Our target is an acyl carrier protein from Chloroflexota.

Its sequence is: METIEKLQKILQDVFDDETLVIDEHTSAEDIAEWDSFSHIHLCAAVEKEFGIRMTTEQAIRVKSIQDFLRIIEENHSGTL

The starting nanobody, numbered sequentially along the chain, is: DVQLVESGGGLVQPGGSLRLSCAASGRTISDYSTGWFRQAPGKEREFVVAISRSGKTFDAVSLEGRFTISRDNAKNTVYLQINSLRPEDTAVYYCASLRRAGLGGSGFESDLFYWGQGTLVTVSS

In silico complex, binder last:
Amino acid sequence: METIEKLQKILQDVFDDETLVIDEHTSAEDIAEWDSFSHIHLCAAVEKEFGIRMTTEQAIRVKSIQDFLRIIEENHSGTL
Amino acid sequence: DVQLVESGGGLVQPGGSLRLSCAASGRTISDYSTGWFRQAPGKEREFVVAISRSGKTFDAVSLEGRFTISRDNAKNTVYLQINSLRPEDTAVYYCASLRRAGLGGSGFESDLFYWGQGTLVTVSS
């Protein structure tokens, strides 16, 4: 399963919306329920799914799906 | 003006339970996401749990589901139920309500929220 497909499932679950479709340009401004609180939960769900850790600074800077994709790719390149 | 007043803190024994309250005035609390943070001595303030306008809840994964948020719209109050208390749960617990909808600038900056004054929970060691 491609990384963005996994992210779509995570967002659908976090925001309780199975009709939600994303692309790399999807941002917090596109999703009304994506606020500062749900952001915390979303980041934790991404960490769990991909087996990564995000610093507070990284979590603060994530505003869009491509931001998540970049962090995930960086961690996979350095994993193990 | 929006005011949040936490209550229910105190001294508890390990393994015990406690319910904190956050009474809101100056807004209808169900129209805004509201949550709980805590700050232990010498540590940064950390997220505990939140409830959205629609009632969906979000918790910090590291807390293993021991913290449950609920909301009573008739009383304009949000609650935090803390179960299986441990000494490391000793902290000042703060209620926070978003000033506006959406994801703000840095996500966790204090100016994105209205804050209560905090209520101290001490778990005996």

Every structure and outcome here is a model's prediction of the interface, and none is a laboratory measurement.

Let's begin with G107P/F108Y, in the nanobody's CDR3. This mutant scores level with the starting design, so we keep the start. Originally, the backbone of G107 hydrogen-bonds to target S36, and F108 rests against target I40. Proline restricts the backbone and tyrosine adds a hydroxyl, but the mutant's placement is too uncertain to say what either does.

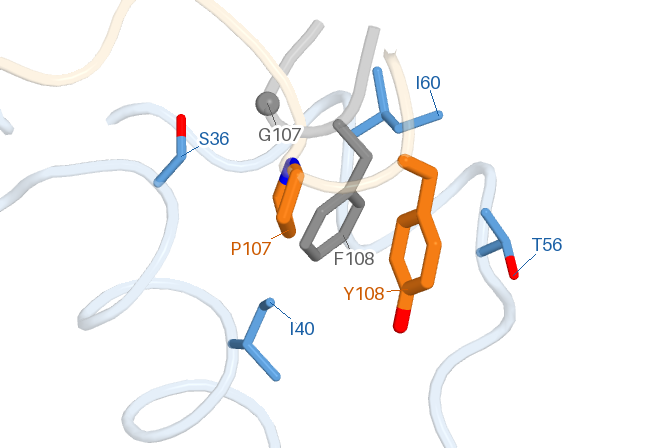
G107P/F108Y near target S36, I40, T56 and I60, with old side chains in gray, new ones in orange and target residues in blue. Each close-up shows one of several predicted models, with close polar atoms joined by dashes; the text counts only contacts that most of the models share.

Next comes A50E/A96Y/S106W, which is predicted to impair binding, and we leave it behind. A50, in CDR2, sits against target F37. In CDR3, A96 only grazes that ring, and S106 has no lasting partner. All three side chains grow and one gains a charge, so crowding is plausible, but without a reliable model of the complex we cannot single out a swap.

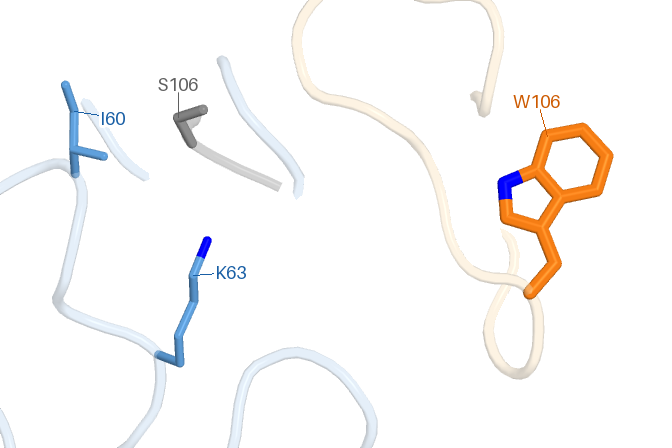
S106W beside target I60 and K63, with the mutant overlaid on the earlier pose.

Now take K56R/F113Y. The modelled interaction gets stronger, and this becomes the best design so far. In CDR2, K56 hydrogen-bonded to the backbone of target D13 and lay against V14 and D16. Arginine instead bonds to the target's F15 backbone and forms a salt bridge with D16. Its broad, positively charged tip seems suited to this acidic patch. In CDR3, Y113 leans on target F37 just as the phenylalanine did. Elsewhere, binder S54 gains a hydrogen bond to target E33, while binder L103 loses its backbone bond to W34. The swaps came together, so they share the credit.

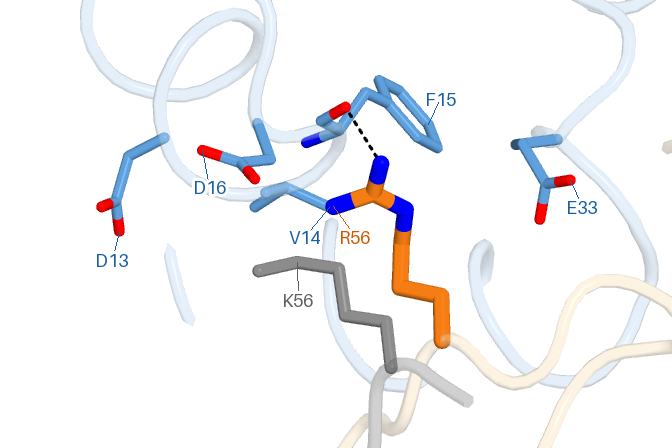
K56R among target D13, V14, F15, D16 and E33.

On that design we try L98A, in CDR3. It is expected to enhance affinity greatly, and we carry it forward. Leucine touched target D35, S36 and F37, whereas alanine touches only F37. Why would less contact help? Look at the neighbours: binder L112 and Y113 now reach target S36. Binder R53 also forms a salt bridge with target E33, which gives up its hydrogen bonds to binder S52 and S54. My inference is that leucine was too bulky here, and trimming it lets the surrounding loops settle.

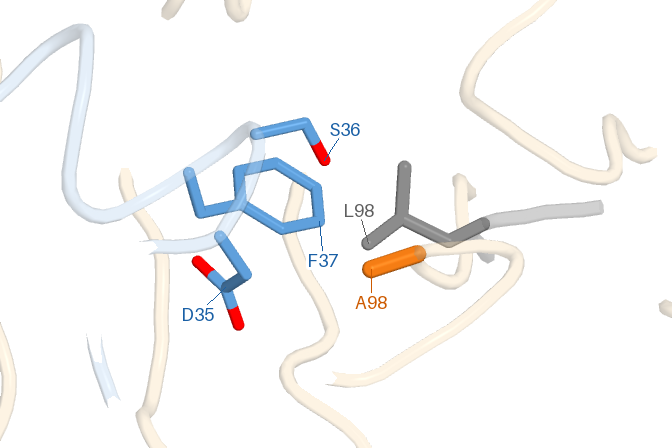
L98A with target D35, S36 and F37.

With G105D, further along CDR3, predicted binding is essentially unchanged, and we do not adopt it. The glycine only brushed target K63. You might expect an aspartate to pair with that lysine, but it finds no stable partner. Binder S106 also loses touch with target I60, and binder F108 with I40 and A59, at no apparent cost.

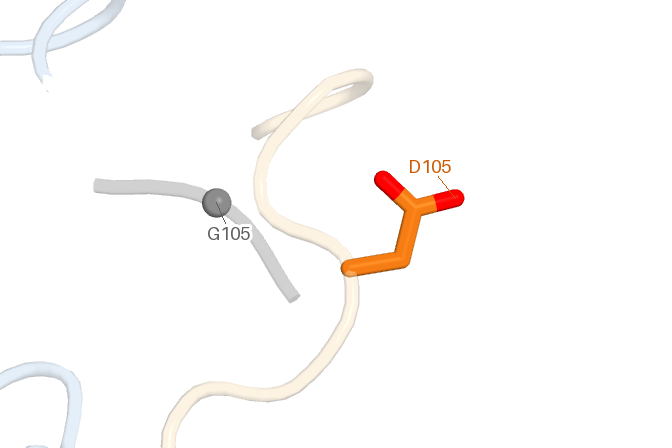
G105D, with the old binder overlaid on the new pose and no target residue near enough to draw.

The mutant G107D scores on a par with the best design so far, and is also set aside. By now this CDR3 glycine only skims target S36, H39 and I40, and aspartate makes no consistent contact. The same contacts from binder S106 and F108 disappear, which suggests that this stretch of the loop contributes little.

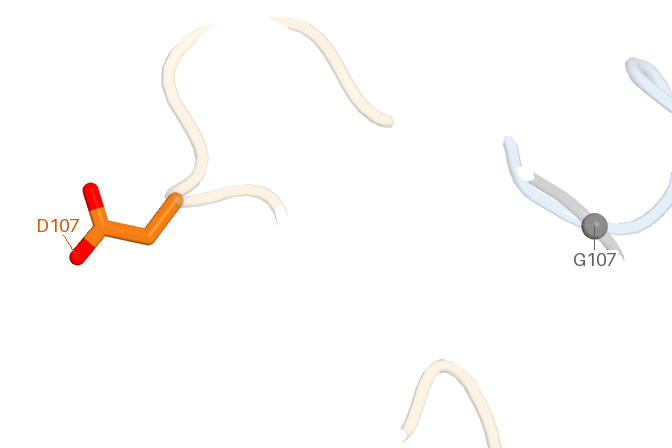
G107D, with the old binder overlaid on the new pose and no target residue within drawing range.

What about F108M/L112Q, both in CDR3? The modelled interaction holds steady, so we keep our design as it is. F108 spread across target H39, I40, T56, A59 and I60, while methionine retains only I40. Glutamine stays against target S36, as leucine did, and adds a hydrogen bond to it. A gain may offset a loss, or neither may matter much.

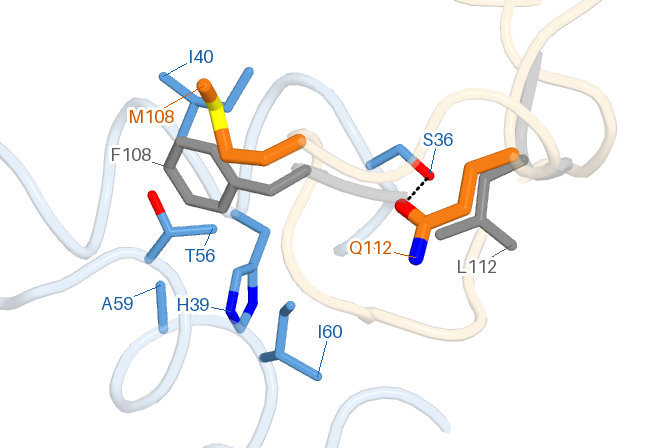
F108M/L112Q with target S36, H39, I40, T56, A59 and I60.

Over in CDR1, S33D is predicted to impair binding severely, and we drop it. The serine hydrogen-bonds to target D35 and nestles against target F37. The mutant has no dependable pose, but the chemistry suggests a reason: aspartate removes a hydrogen-bond donor and puts one negative charge beside another.

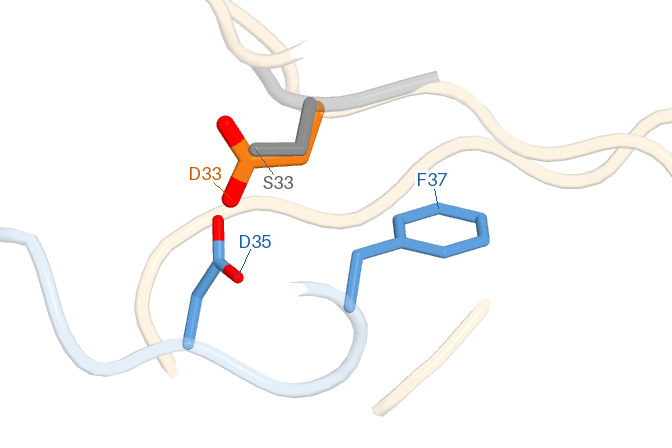
S33D next to target D35 and F37, with the mutant overlaid on the earlier pose.

Then we have S33D/F108G/E109D, which scores far below the best design so far and is discarded. Besides replacing the serine that bonds to target D35, it strips away the ring of F108 and shortens E109, both of which touched target I60. The model cannot place it with confidence. Since S33D alone caused a large predicted loss, we learn little about the CDR3 swaps.

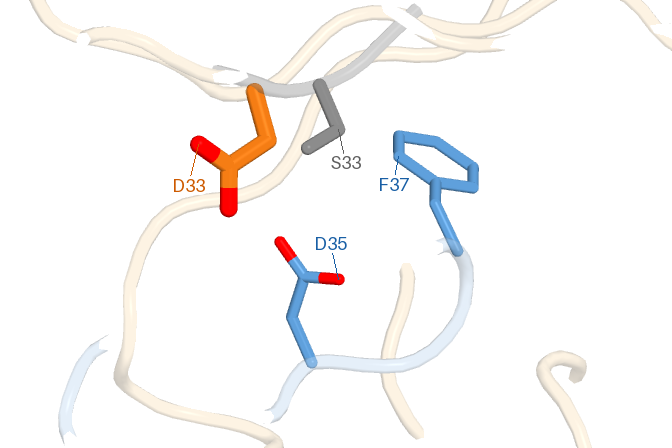
The S33D swap of this mutant, with target D35 and F37.

For F108M/Y113S, the modelled interaction gets much weaker, and we keep neither swap. Methionine again holds only target I40. The tyrosine lay against target S36 and F37, and serine hardly reaches them. Binder S106 also comes away from target I60. Because F108M was tolerated alongside L112Q, I suspect the missing ring at 113, though that swap is not tested alone.

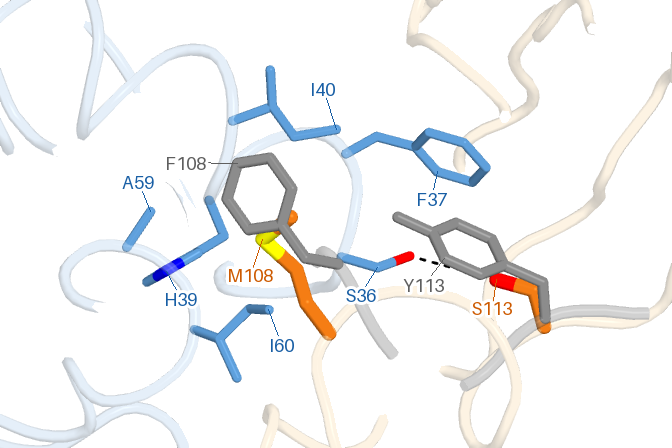
F108M/Y113S with target S36, F37, H39, I40, A59 and I60, the old binder overlaid on the new pose.

Consider S33H/F58R/S106L, with a swap in each CDR. It is expected to reduce affinity sharply, so it goes no further. Histidine replaces the small serine beside target D35 and F37. Arginine brings a charge where F58 covered target F37, I40 and H41, a largely nonpolar surface. Leucine enlarges S106, which touched target I60. The first two look like poor matches, but no trustworthy pose emerges to separate the effects.

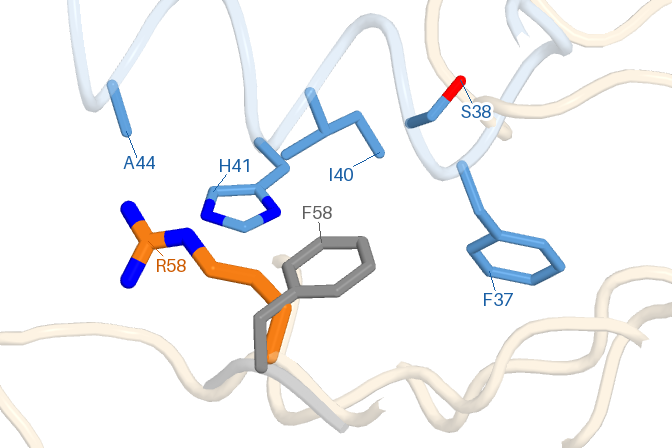
F58R with target F37, S38, I40, H41 and A44, the mutant overlaid on the earlier pose.

Now S33R, on its own. It scores far below the best design so far, and the serine stays. A positive charge facing target D35 sounds attractive, yet the model finds no convincing arrangement. With both charges disfavoured, and histidine appearing in another poor mutant, the likely requirement is a side chain small enough to fit beside target F37 while donating a hydrogen bond to D35.

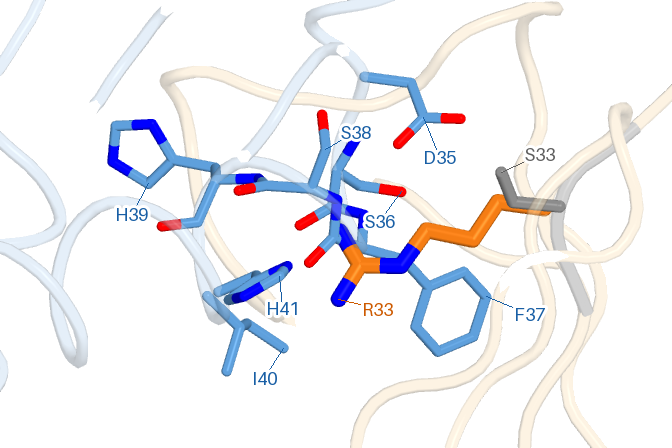
S33R with target residues D35 through H41, the mutant overlaid on the earlier pose.

The combination A50E/R56K/G105Y is predicted to impair binding heavily, and we reject it. Glutamate keeps the alanine's contact with target F37 and adds a hydrogen bond to H41. Lysine trades the salt bridge with target D16 for a bond to the D13 backbone. Tyrosine reaches target I60, where glycine only grazed K63. But the whole nanobody shifts: its framework residues F37 and F47 leave target I40, and its R53 loses the salt bridge to E33. The new contacts apparently cannot make up for that, though no single swap can be blamed.

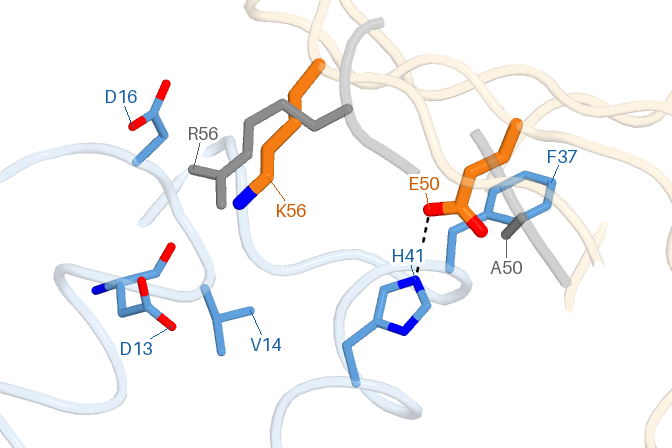
R56K and A50E with target D13, V14, D16, F37 and H41.

Back in CDR3, A96F/A98Y makes the modelled interaction much weaker, so both alanines stay. A98 sits against target F37, and A96 is just within reach of it. The mutant's position is unresolved, but I would infer that there is no room for two extra rings, in keeping with the benefit of shrinking residue 98.

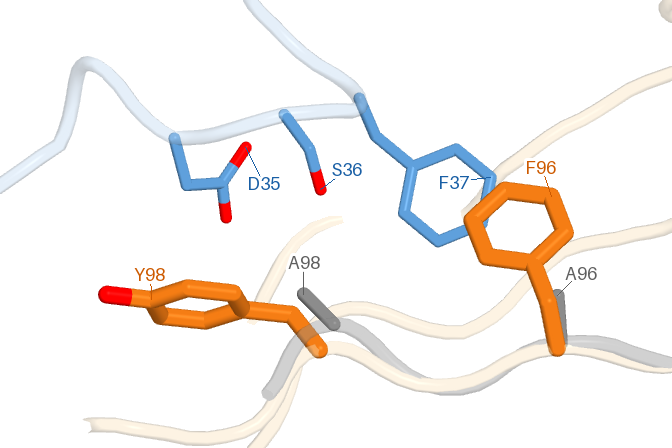
A96F/A98Y with target D35, S36 and F37, the mutant overlaid on the earlier pose.

We turn to T34M/A101P/G104V. It is expected to enhance affinity, and becomes the best design so far. In CDR1, residue 34 remains marginal to target F37. In CDR3, proline turns a glancing contact with target A32 into a close one. Valine, replacing a glycine with no regular partner, tucks among target A28, W34, D35, H39 and K63. Binder R100 gains a salt bridge to target E29, and binder G102 a backbone hydrogen bond to W34, although binder F37 and F108 let go of I40. Proline may stiffen the loop while valine fills a hollow, but neither is tested separately.

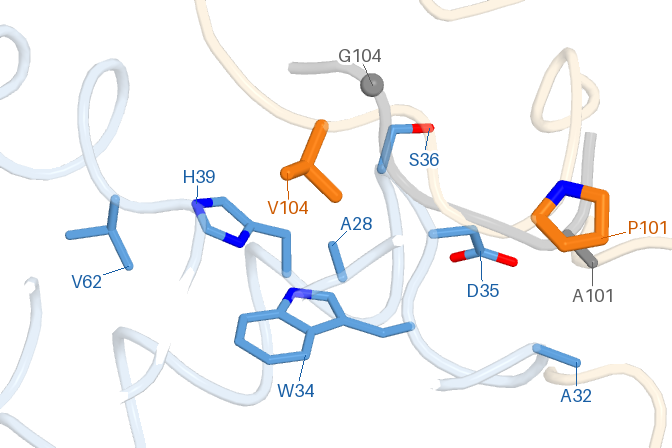
A101P and G104V with target A28, A32, W34, D35, S36, H39 and V62, the old binder overlaid on the new pose.

From there we try Y113F, which is predicted to impair binding, so we retain the tyrosine. By this stage it hydrogen-bonds to the backbone of target S36. Phenylalanine still lies against target S36 and F37 but loses that bond. The pose shifts, and the contacts of binder R100, P101 and G102 with target E29, A32 and W34 vanish. The hydroxyl therefore seems to help hold CDR3 in place.

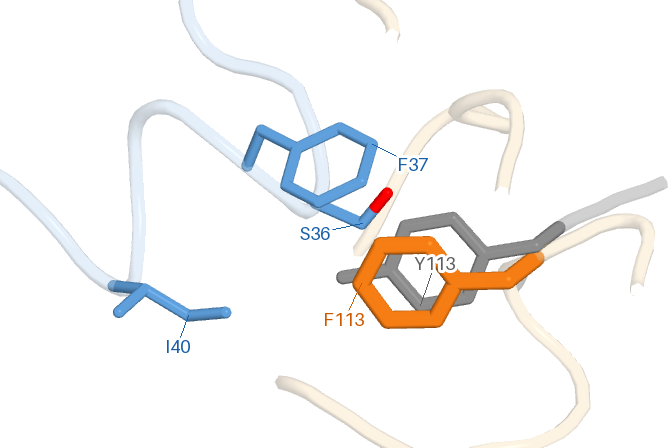
Y113F with target S36, F37 and I40.

The mutant G35I/A98I/S106L scores far below the best design so far and is not kept. Binder G35, in CDR1, lies at the edge of target F37, binder A98 touches target D35 and F37, and binder S106 skims target I60 and K63. With no reliable pose, we can only infer that branched side chains crowd the space around target F37.

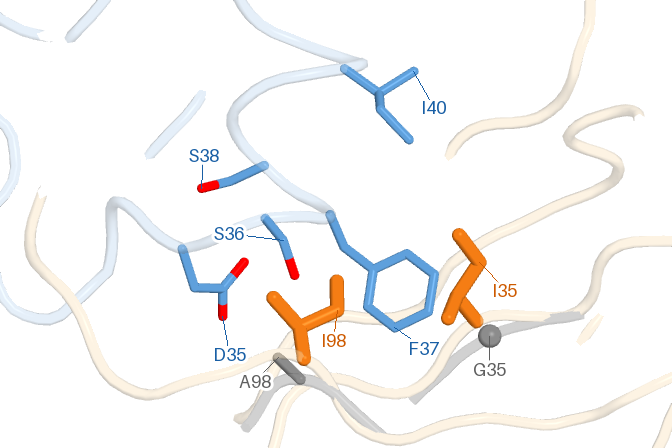
G35I and A98I with target D35, S36, F37, S38 and I40, the mutant overlaid on the earlier pose.

So the best design overall carries T34M/K56R/L98A/A101P/G104V/F113Y. It scores far above the start, and its interface is predicted with confidence.

Its sequence is: DVQLVESGGGLVQPGGSLRLSCAASGRTISDYSMGWFRQAPGKEREFVVAISRSGRTFDAVSLEGRFTISRDNAKNTVYLQINSLRPEDTAVYYCASARRPGLVGSGFESDLYYWGQGTLVTVSS

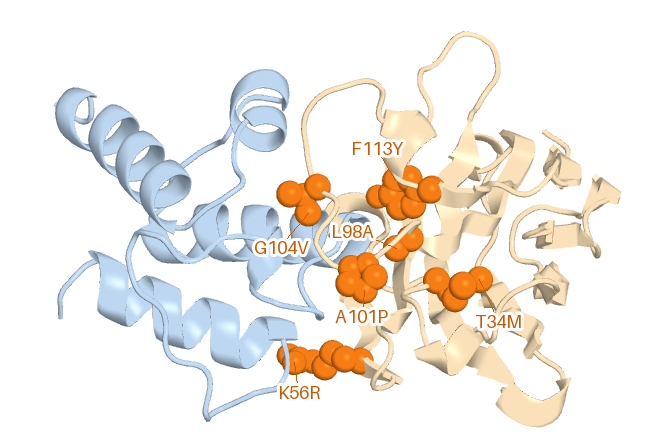
The whole final complex, with the target in pale blue, the binder in pale orange and the changed side chains as orange spheres.

What does this target want? The predictions favor a snug seat for its helical F37, lined by small binder residues, S33, A50, A96 and A98, and by the aromatic F37, F47 and Y113. Binder F58 covers target I40, H41 and A44. The clearest preferences are serine at 33, bonding to target D35, alanine at 98, and tyrosine at 113, bonding to the target's S36 backbone.

Around that core, the favored design sets arginines at 53, 56 and 100 against the target's acidic E33, D13 and E29. Its CDR3 follows the target's loop around W34, with backbone hydrogen bonds, a proline at 101 and a compact nonpolar valine at 104. Binder positions 105, 107 and 108 appear more forgiving. The predictions argue against either charge at 33, added bulk around target F37, and losing the ring or hydroxyl at 113.